# Designing a minibinder against antibiotic biosynthesis monooxygenase

The target is antibiotic biosynthesis monooxygenase from Alphaproteobacteria.

Target sequence: MTSDPNSKPGFVVTVEFRLKTGAAEAFAKLIIENARRSLADEKGCRQFDVVVPAAEPDRVFLYEVYDDAEAFEAHKRTAHFLAFDQASAGLVIDRAIMLGTRAFH

Starting binder: ESARELARLLARAIERRNGGRVVASVEFYRARDANGRLRLVISLEIRRRGSDEVIARFIYESEGRPSPRDYYEFLLQFVERFARHLDFLLQ

Folding the sequences together gives this model.
């Protein structure tokens, strides 16, 4: 357990997507490209895991870690995020987003 | 309006579940996505009691306008996802 929330524990973003029927393949291509670009091009992006839950083909879970909240805000302004957001909007029924801090790592 | 009340009930349940260690506040609004479609947005902000520090924020975005049945399904889904995320954070 970290004892200082301002030390490099990381700023966590999780996202649970529920996708329209038949959208999983198209969505996967978009989110994987966004993840690759985030890791390659954003100094403040430490981790970006794309998880497909077992036996739930229309759901995708993201676990993302950034240096801090400002790094996450910067991520949302990148061209690759904006391209992902625009291209994927019609594929998504809803999403649940959690923003927090890693309490232990 | 029904979503607002359910969100407030969820916020109170979170505070009780954590023995009053956290304070939950809720924001409810509508926004348009990149393709112009309306989304229902519910944002739940969790802070440590006695602090201005936000330790977690949960944001739910749903396309369209839910029917009363959809509100019920929305509540169950939101509670399930939030409970899992909160347990993760507090362990």
């Amino acid at each position: 357990m970290t004892s200082d929330p301002n030390s490099k524990p990381g700023f966590v973003v999780t996202v649970e997507f529920r996708l329209k029927t038949g959208a999983a393949e198209a969505f996967a291509k978009l989110i994987i490209e966004n993840a690759r670009r985030s890791l390659a091009d954003e100094k403040g992006c430490r981790q970006f895991d794309v998880v497909v839950p077992a036996a739930e083909p229309d759901r995708v879970f993201l676990y993302e870690v950034y240096d801090d909240a400002e790094a996450f805000e910067a991520h949302k302004r990148t061209a690759h995020f904006l391209a992902f957001d625009q291209a994927s909007a019609g594929l998504v029924i809803d999403r649940a987003i959690m923003l927090g801090t890693r309490a232990f790592h | 309006e029904s979503a607002r009340e359910l969100a407030r009930l969820l916020a109170r349940a979170i505070e009780r579940r954590n023995g009053g260690r956290v304070v939950a506040s809720v924001e409810f609004y509508r926004a348009r996505d990149a393709n112009g479609r309306l989304r229902l947005v519910i944002s739940l902000e969790i802070r440590r009691r006695g602090s201005d520090e936000v330790i977690a924020r949960f944001i739910y975005e749903s396309e369209g306008r839910p029917s009363p049945r959809d509100y019920y399904e929305f509540l169950l889904q939101f509670v399930e996802r939030f409970a899992r995320h909160l347990d993760f954070l507090l362990q």

All structures and outcomes here are computed predictions, and none has been measured in the laboratory.

## Round 1: Arg81Asn

The binder's Arg81, in helix 2, forms salt bridges with target Glu16 and Asp94 but lies near target Arg18 and Arg59. With asparagine, predicted affinity is essentially unchanged. Asn81 makes no lasting contact, so the lost attraction may be offset by relief from repulsion. The starting design stays.

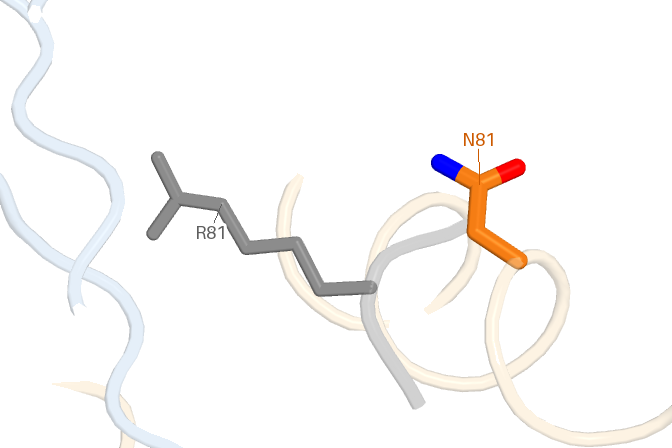
Arg81Asn, with the old binder overlaid on the new pose and no target residue close enough to draw; close-ups show old side chains in gray, new ones in orange and target residues in blue. These views use one predicted model apiece and draw its polar contacts as dashes; only those that persist from model to model count as bonds in the text.

## Round 2: Arg8Glu and Arg57Thr

Binder Arg8, in helix 1, has no steady target contact; Arg57, in strand 3, packs against target Leu99 and pairs with its backbone. The double swap outperforms the start in silico and is kept. Thr57 preserves both contacts, and Glu8 makes none. Threonine's preference for strands or the reduced positive charge could help, but neither swap is isolated.

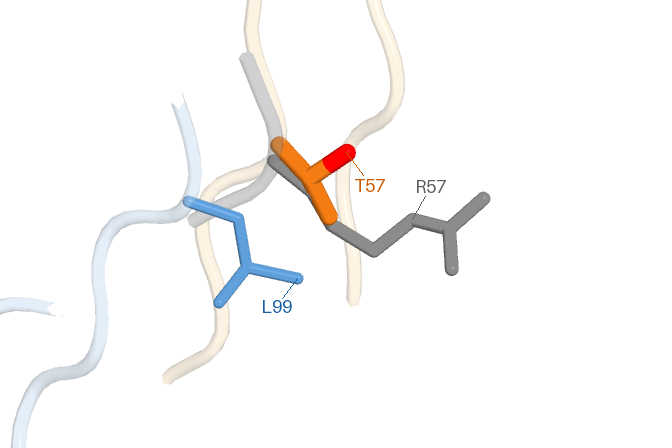
Arg57Thr beside target Leu99.

## Round 3: Phe58Leu

Phe58, in the binder's strand 3, rests against target Met98. Leucine leaves the modelled interaction about as strong and is not adopted. It still meets Met98, suggesting that this hydrophobic contact needs no aromatic ring.

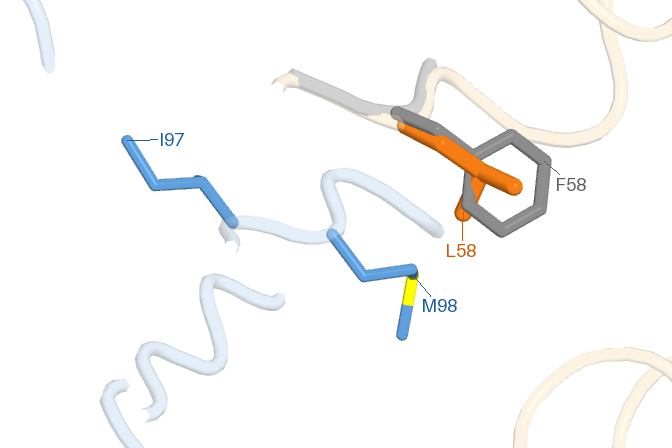
Phe58Leu with target Ile97 and Met98.

## Round 4: Glu61His

Binder Glu61, also in strand 3, engages target Arg95 through backbone hydrogen bonding, packing and a salt bridge. Predicted affinity falls with histidine, so glutamate stays. His61 retains everything but the salt bridge, which points to the negative charge as the useful feature.

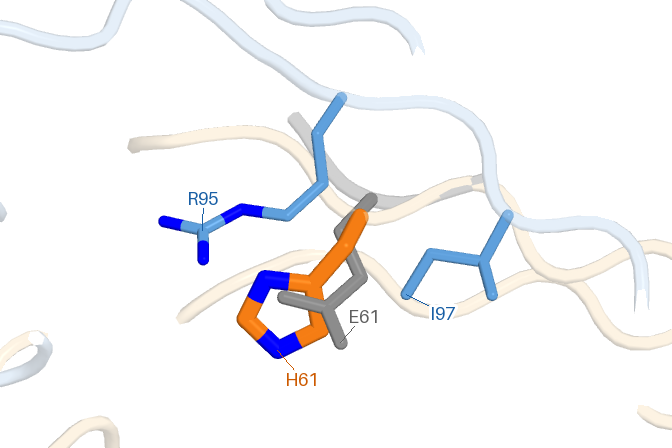
Glu61His with target Arg95 and Ile97.

## Round 5: Ala56Pro and Ile59Asn

In binder strand 3, Ala56 grazes target Leu99, while Ile59 packs against target Ile97 and pairs with its backbone. The variant is far inferior by the score and is dropped. No reliable pose emerges. Proline may distort the strand, and polar asparagine suits a hydrophobic neighbour poorly; either could be responsible.

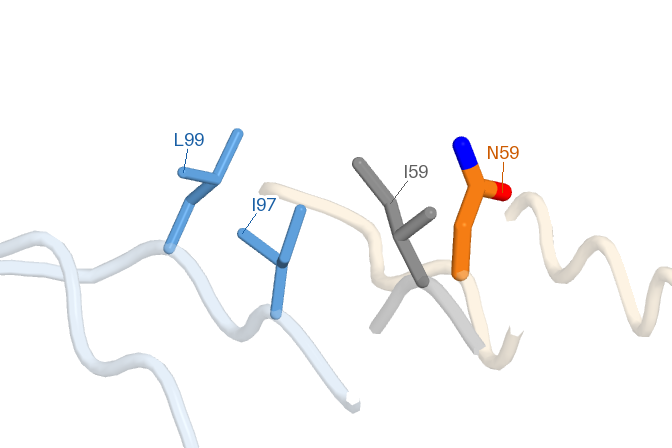
Ile59Asn with target Ile97 and Leu99.

## Round 6: Arg37Leu and Glu61Asp

Arg37, in binder strand 2, only brushes target Ala89 and Gly90; Glu61 holds the salt bridge to target Arg95. The modelled interaction gets weaker, and neither swap is kept. Leu37 has no steady contact, and Asp61 keeps the backbone pairing but loses the bridge. Aspartate may be too short, though Leu37 could contribute too.

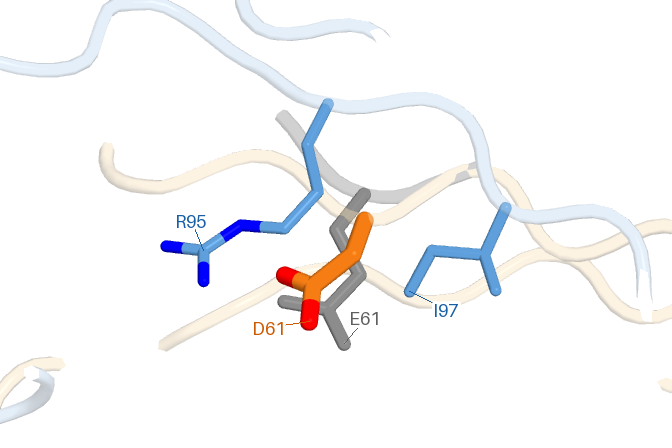
Glu61Asp with target Arg95 and Ile97.

## Round 7: Glu61Arg and Glu63Asp

Binder Glu61 pairs with target Arg95. Glu63, in the following loop, forms a salt bridge with target Lys20 and a backbone hydrogen bond with target Ile93. Predicted affinity falls sharply, and the pair is discarded. The model cannot place this binder confidently. Repulsion between Arg61 and target Arg95 is plausible, although shortening residue 63 may also matter.

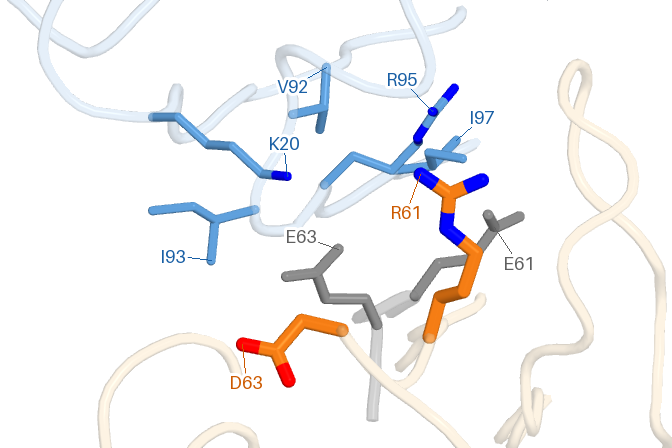
Glu61Arg and Glu63Asp overlaid on the earlier pose, with target Lys20, Val92, Ile93, Arg95 and Ile97.

## Round 8: Asp33Lys

Asp33, in binder strand 1, makes only glancing contact with target Ala89. The lysine variant is superior by the score and becomes the best design so far. Lys33 has no steady contact itself, but binder Arg37 gains a salt bridge to target Asp85, and binder Arg37 and Glu63 now pack against Ala89. The benefit looks indirect: removing a nearby acid may free Arg37 to face the target.

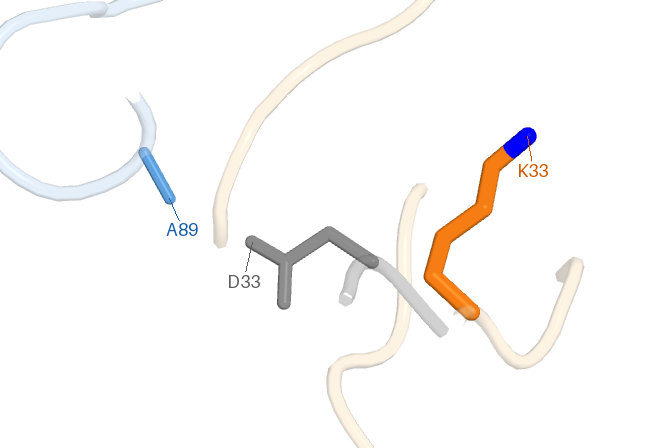
Asp33Lys near target Ala89.

## Round 9: Glu63Lys and Arg81Trp

Binder Glu63 now bridges to target Arg95, bonds to Ile93's backbone and packs against Ala89 and Val92; binder Arg81 bridges to target Glu16. This pair underperforms heavily in silico and is set aside. Both bridges vanish, as does the one from binder Arg37 to target Asp85. This round alone cannot divide the loss between the swaps.

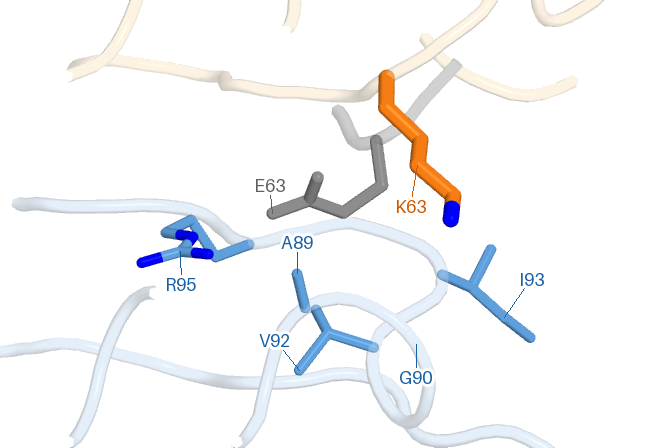
Glu63Lys with target Ala89, Gly90, Val92, Ile93 and Arg95.

## Round 10: Arg81Trp

Here only binder Arg81, the partner of target Glu16, changes. Predicted affinity falls, so arginine remains. Trp81 finds no lasting contact. Since asparagine gave up the same bridge without an evident cost, the trouble is more likely a bulky ring beside a charged patch.

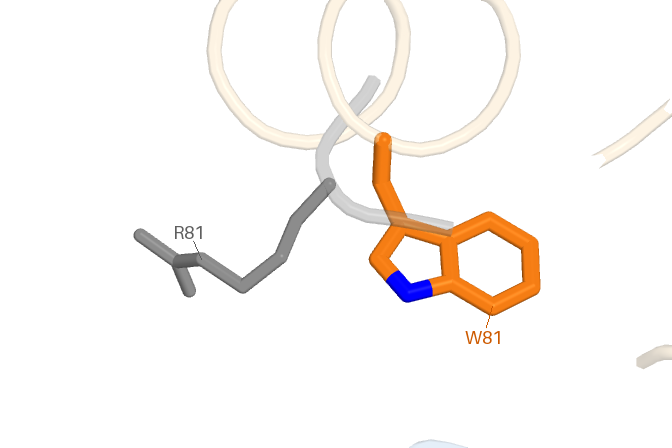
Arg81Trp, with the old binder overlaid on the new pose and no target residue within drawing range.

## Round 11: Ser43Arg and Ser62Trp

Binder Ser43, in strand 2, has no steady target contact, and Ser62, in strand 3, skims target Ile93 and Asp94. The modelled interaction gets much weaker, and both serines stay. Trp62 packs against Asp94 and Arg43 grazes target Leu99, but the pose shifts, and binder Arg37 and Arg39 lose their bridges to target Asp85. Added bulk at either site may displace the binder.

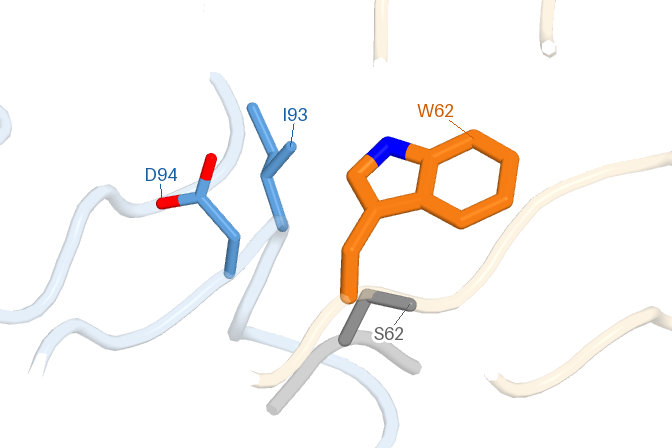
Ser62Trp with target Ile93 and Asp94.

## Round 12: Ile59Val and Arg81Lys

Binder Ile59 packs against target Ile97 and Leu99, while Arg81 pairs with target Glu16. The result is about level by the score and is not carried forward. Val59 loses Leu99 but keeps its packing and backbone bond with Ile97, and Lys81 keeps the salt bridge. Preserving each residue's chemistry appears sufficient, even though binder Arg37 loses its contacts.

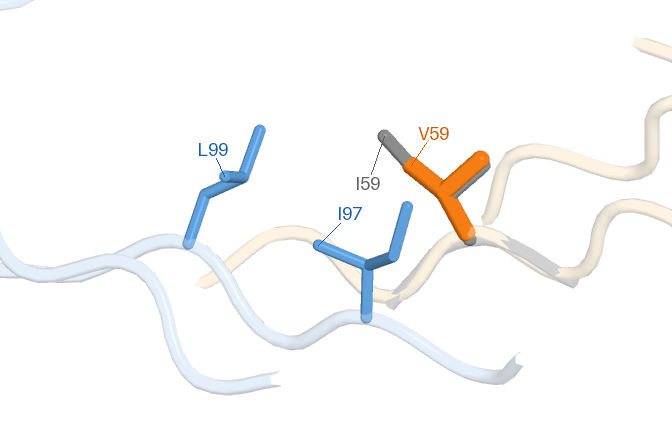
Ile59Val with target Ile97 and Leu99.

## Round 13: Ala56Phe and Arg81Tyr

Binder Ala56 lies at the fringe of target Leu99, and Arg81 bridges to target Glu16. The variant underperforms the best design so far in silico and is dropped. Phe56 gains packing against target Met98, which Tyr81 only brushes, and the bridge disappears. This fits a poor match for aromatics at 81, but Phe56 may share responsibility.

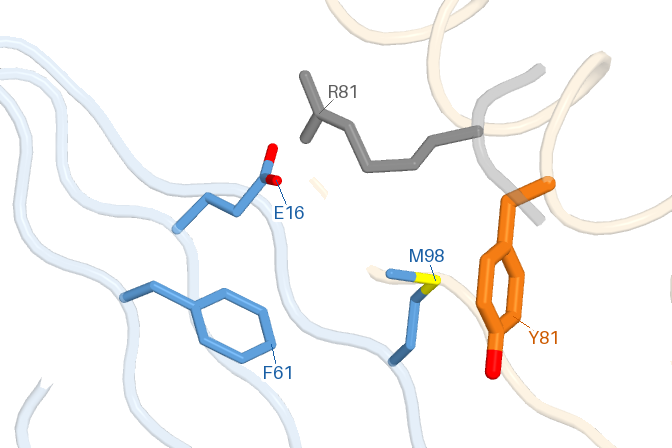
Arg81Tyr with target Glu16, Phe61 and Met98.

## Round 14: Glu63Lys

Binder Glu63 sits between opposite target charges, bridging to Arg95 while close to Asp85. With lysine alone, predicted affinity falls steeply, so glutamate stays. Lys63 bridges to Asp85 but lies near Arg95 and loses the backbone bond to target Ile93. Binder Arg37 and Arg39 also lose Asp85. One new salt bridge apparently cannot replace that network.

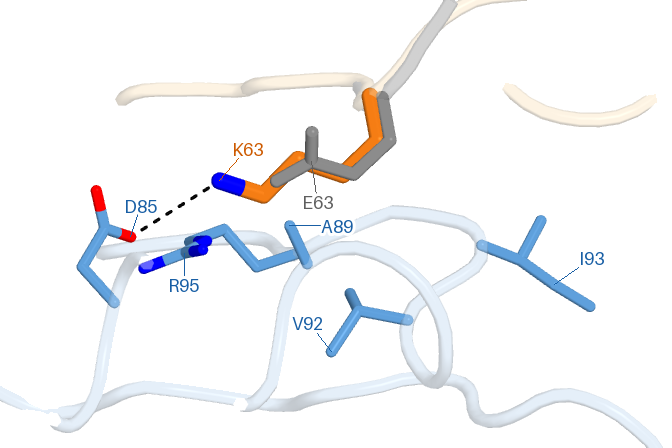
Glu63Lys with target Asp85, Ala89, Val92, Ile93 and Arg95.

## Round 15: Arg39Ile and Phe74Val

Arg39, in binder strand 2, bridges to target Asp85 but lies near target Arg95. Phe74, in helix 2, packs against target Glu16, Arg18, Asp94, Arg95 and Ala96. The modelled interaction gets stronger, and both swaps are kept. Neither new residue contacts the target steadily, but binder Lys33 now bridges to Asp85, and binder Glu61 packs against target Ile97. Easing repulsion or withdrawing a ring from a charged surface could explain the gain; the two are not tested separately.

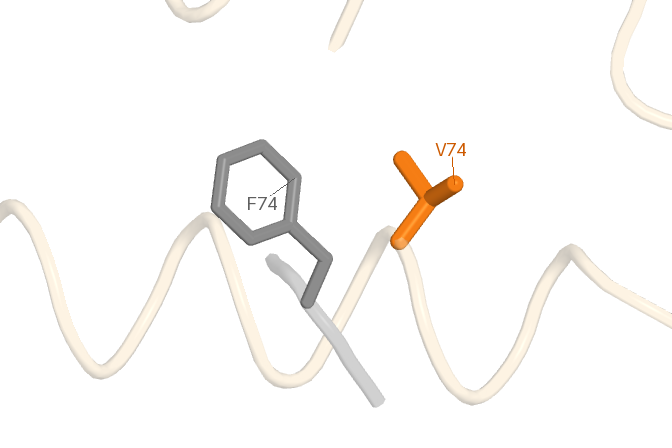
Phe74Val, with the old binder overlaid on the new pose and no target residue near enough to show.

## Round 16: Glu63Lys and Arg81Trp

This pair returns on the updated binder, where Glu63 bridges to target Arg95, and Arg81 to target Glu16 and Asp94. It is again far inferior by the score and is discarded. The pose moves, both new residues merely graze the target, and binder Phe82 and His85 lose their packing against target Ala96 and Met98, respectively. The single swaps suggest that Lys63 accounts for more of the loss.

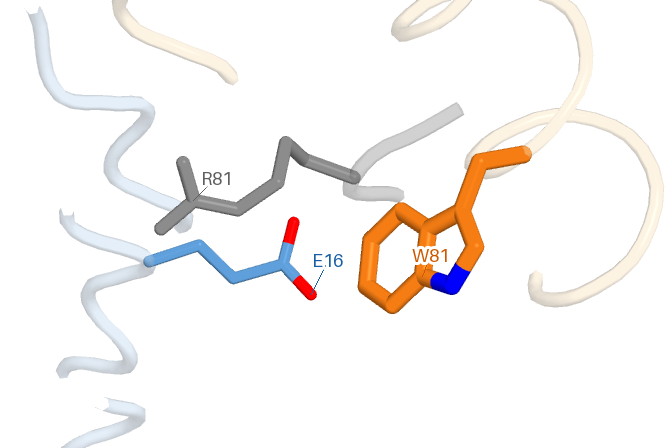
Arg81Trp near target Glu16, with the old binder overlaid on the new pose.

## Round 17: Arg37Tyr and His85Met

Binder Arg37 bridges to target Asp85 and packs against Ala89; binder His85, in helix 2, rests on target Met98. Predicted affinity falls, and neither swap is retained. Met85 preserves its contact, while Tyr37 packs against target Ala89 and Gly90 without the bridge. That lost charge pair is a possible cause, though round 12 lost it with little effect and Met85 may contribute.

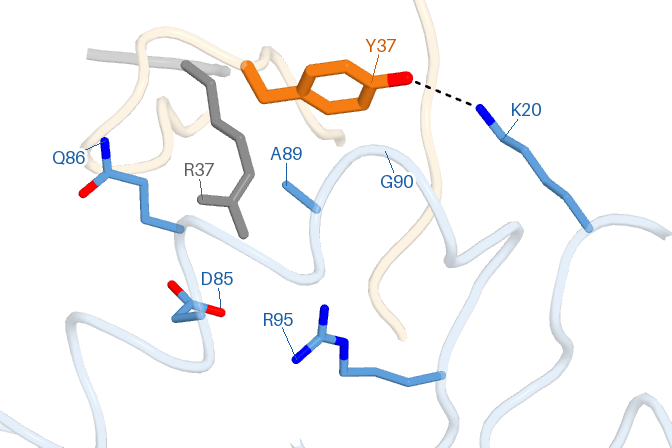
Arg37Tyr with target Lys20, Asp85, Gln86, Ala89, Gly90 and Arg95.

## What the predictions favor

The best design overall comes from round 15 and carries Arg8Glu, Asp33Lys, Arg39Ile, Arg57Thr and Phe74Val. It far outperforms the start in silico, with a confidently predicted interface.

Final binder: ESARELAELLARAIERRNGGRVVASVEFYRARKANGRLILVISLEIRRRGSDEVIATFIYESEGRPSPRDYYEVLLQFVERFARHLDFLLQ

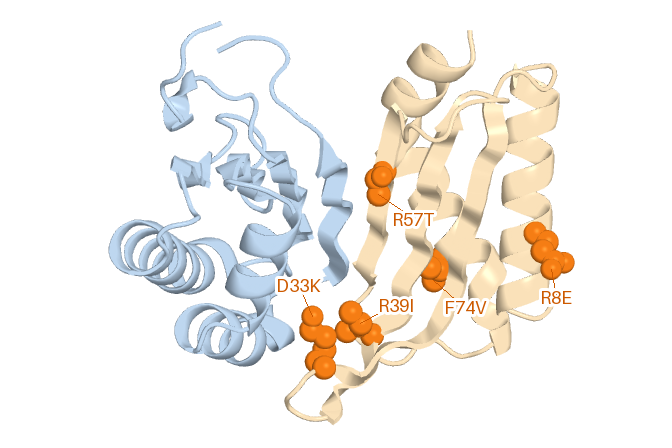
The final complex, with the target in pale blue, the binder in pale orange and side chains changed from the start as orange spheres.

The predictions favor a binder that pairs with the target's exposed strand, with binder positions 57, 59, 61 and 63 bonding to the backbone of target Leu99, Ile97, Arg95 and Ile93, respectively. Threonine suits 57, phenylalanine or leucine suits 58 against target Met98, and isoleucine or valine suits 59. Binder Tyr60 adds a hydrogen bond to target Asp94.

Charge placement matters too. The models prefer glutamate at binder 61 and 63, facing target Arg95, and basic residues at 33 and 37, facing target Asp85. Binder 81 accepts arginine, lysine or asparagine near target Glu16, while binder Phe82 and His85 cover target Ala96 to Met98.

The clearest things to avoid in the binder are lysine at 63, loss of the glutamate at 61 and large aromatics at 81. Paired swaps also caution against proline at 56, asparagine at 59 and bulk at 43 or 62. Extra contact is not automatically favored: the predicted interaction improves when binder 39 and 74 together become smaller hydrophobic residues that no longer hold on to the target.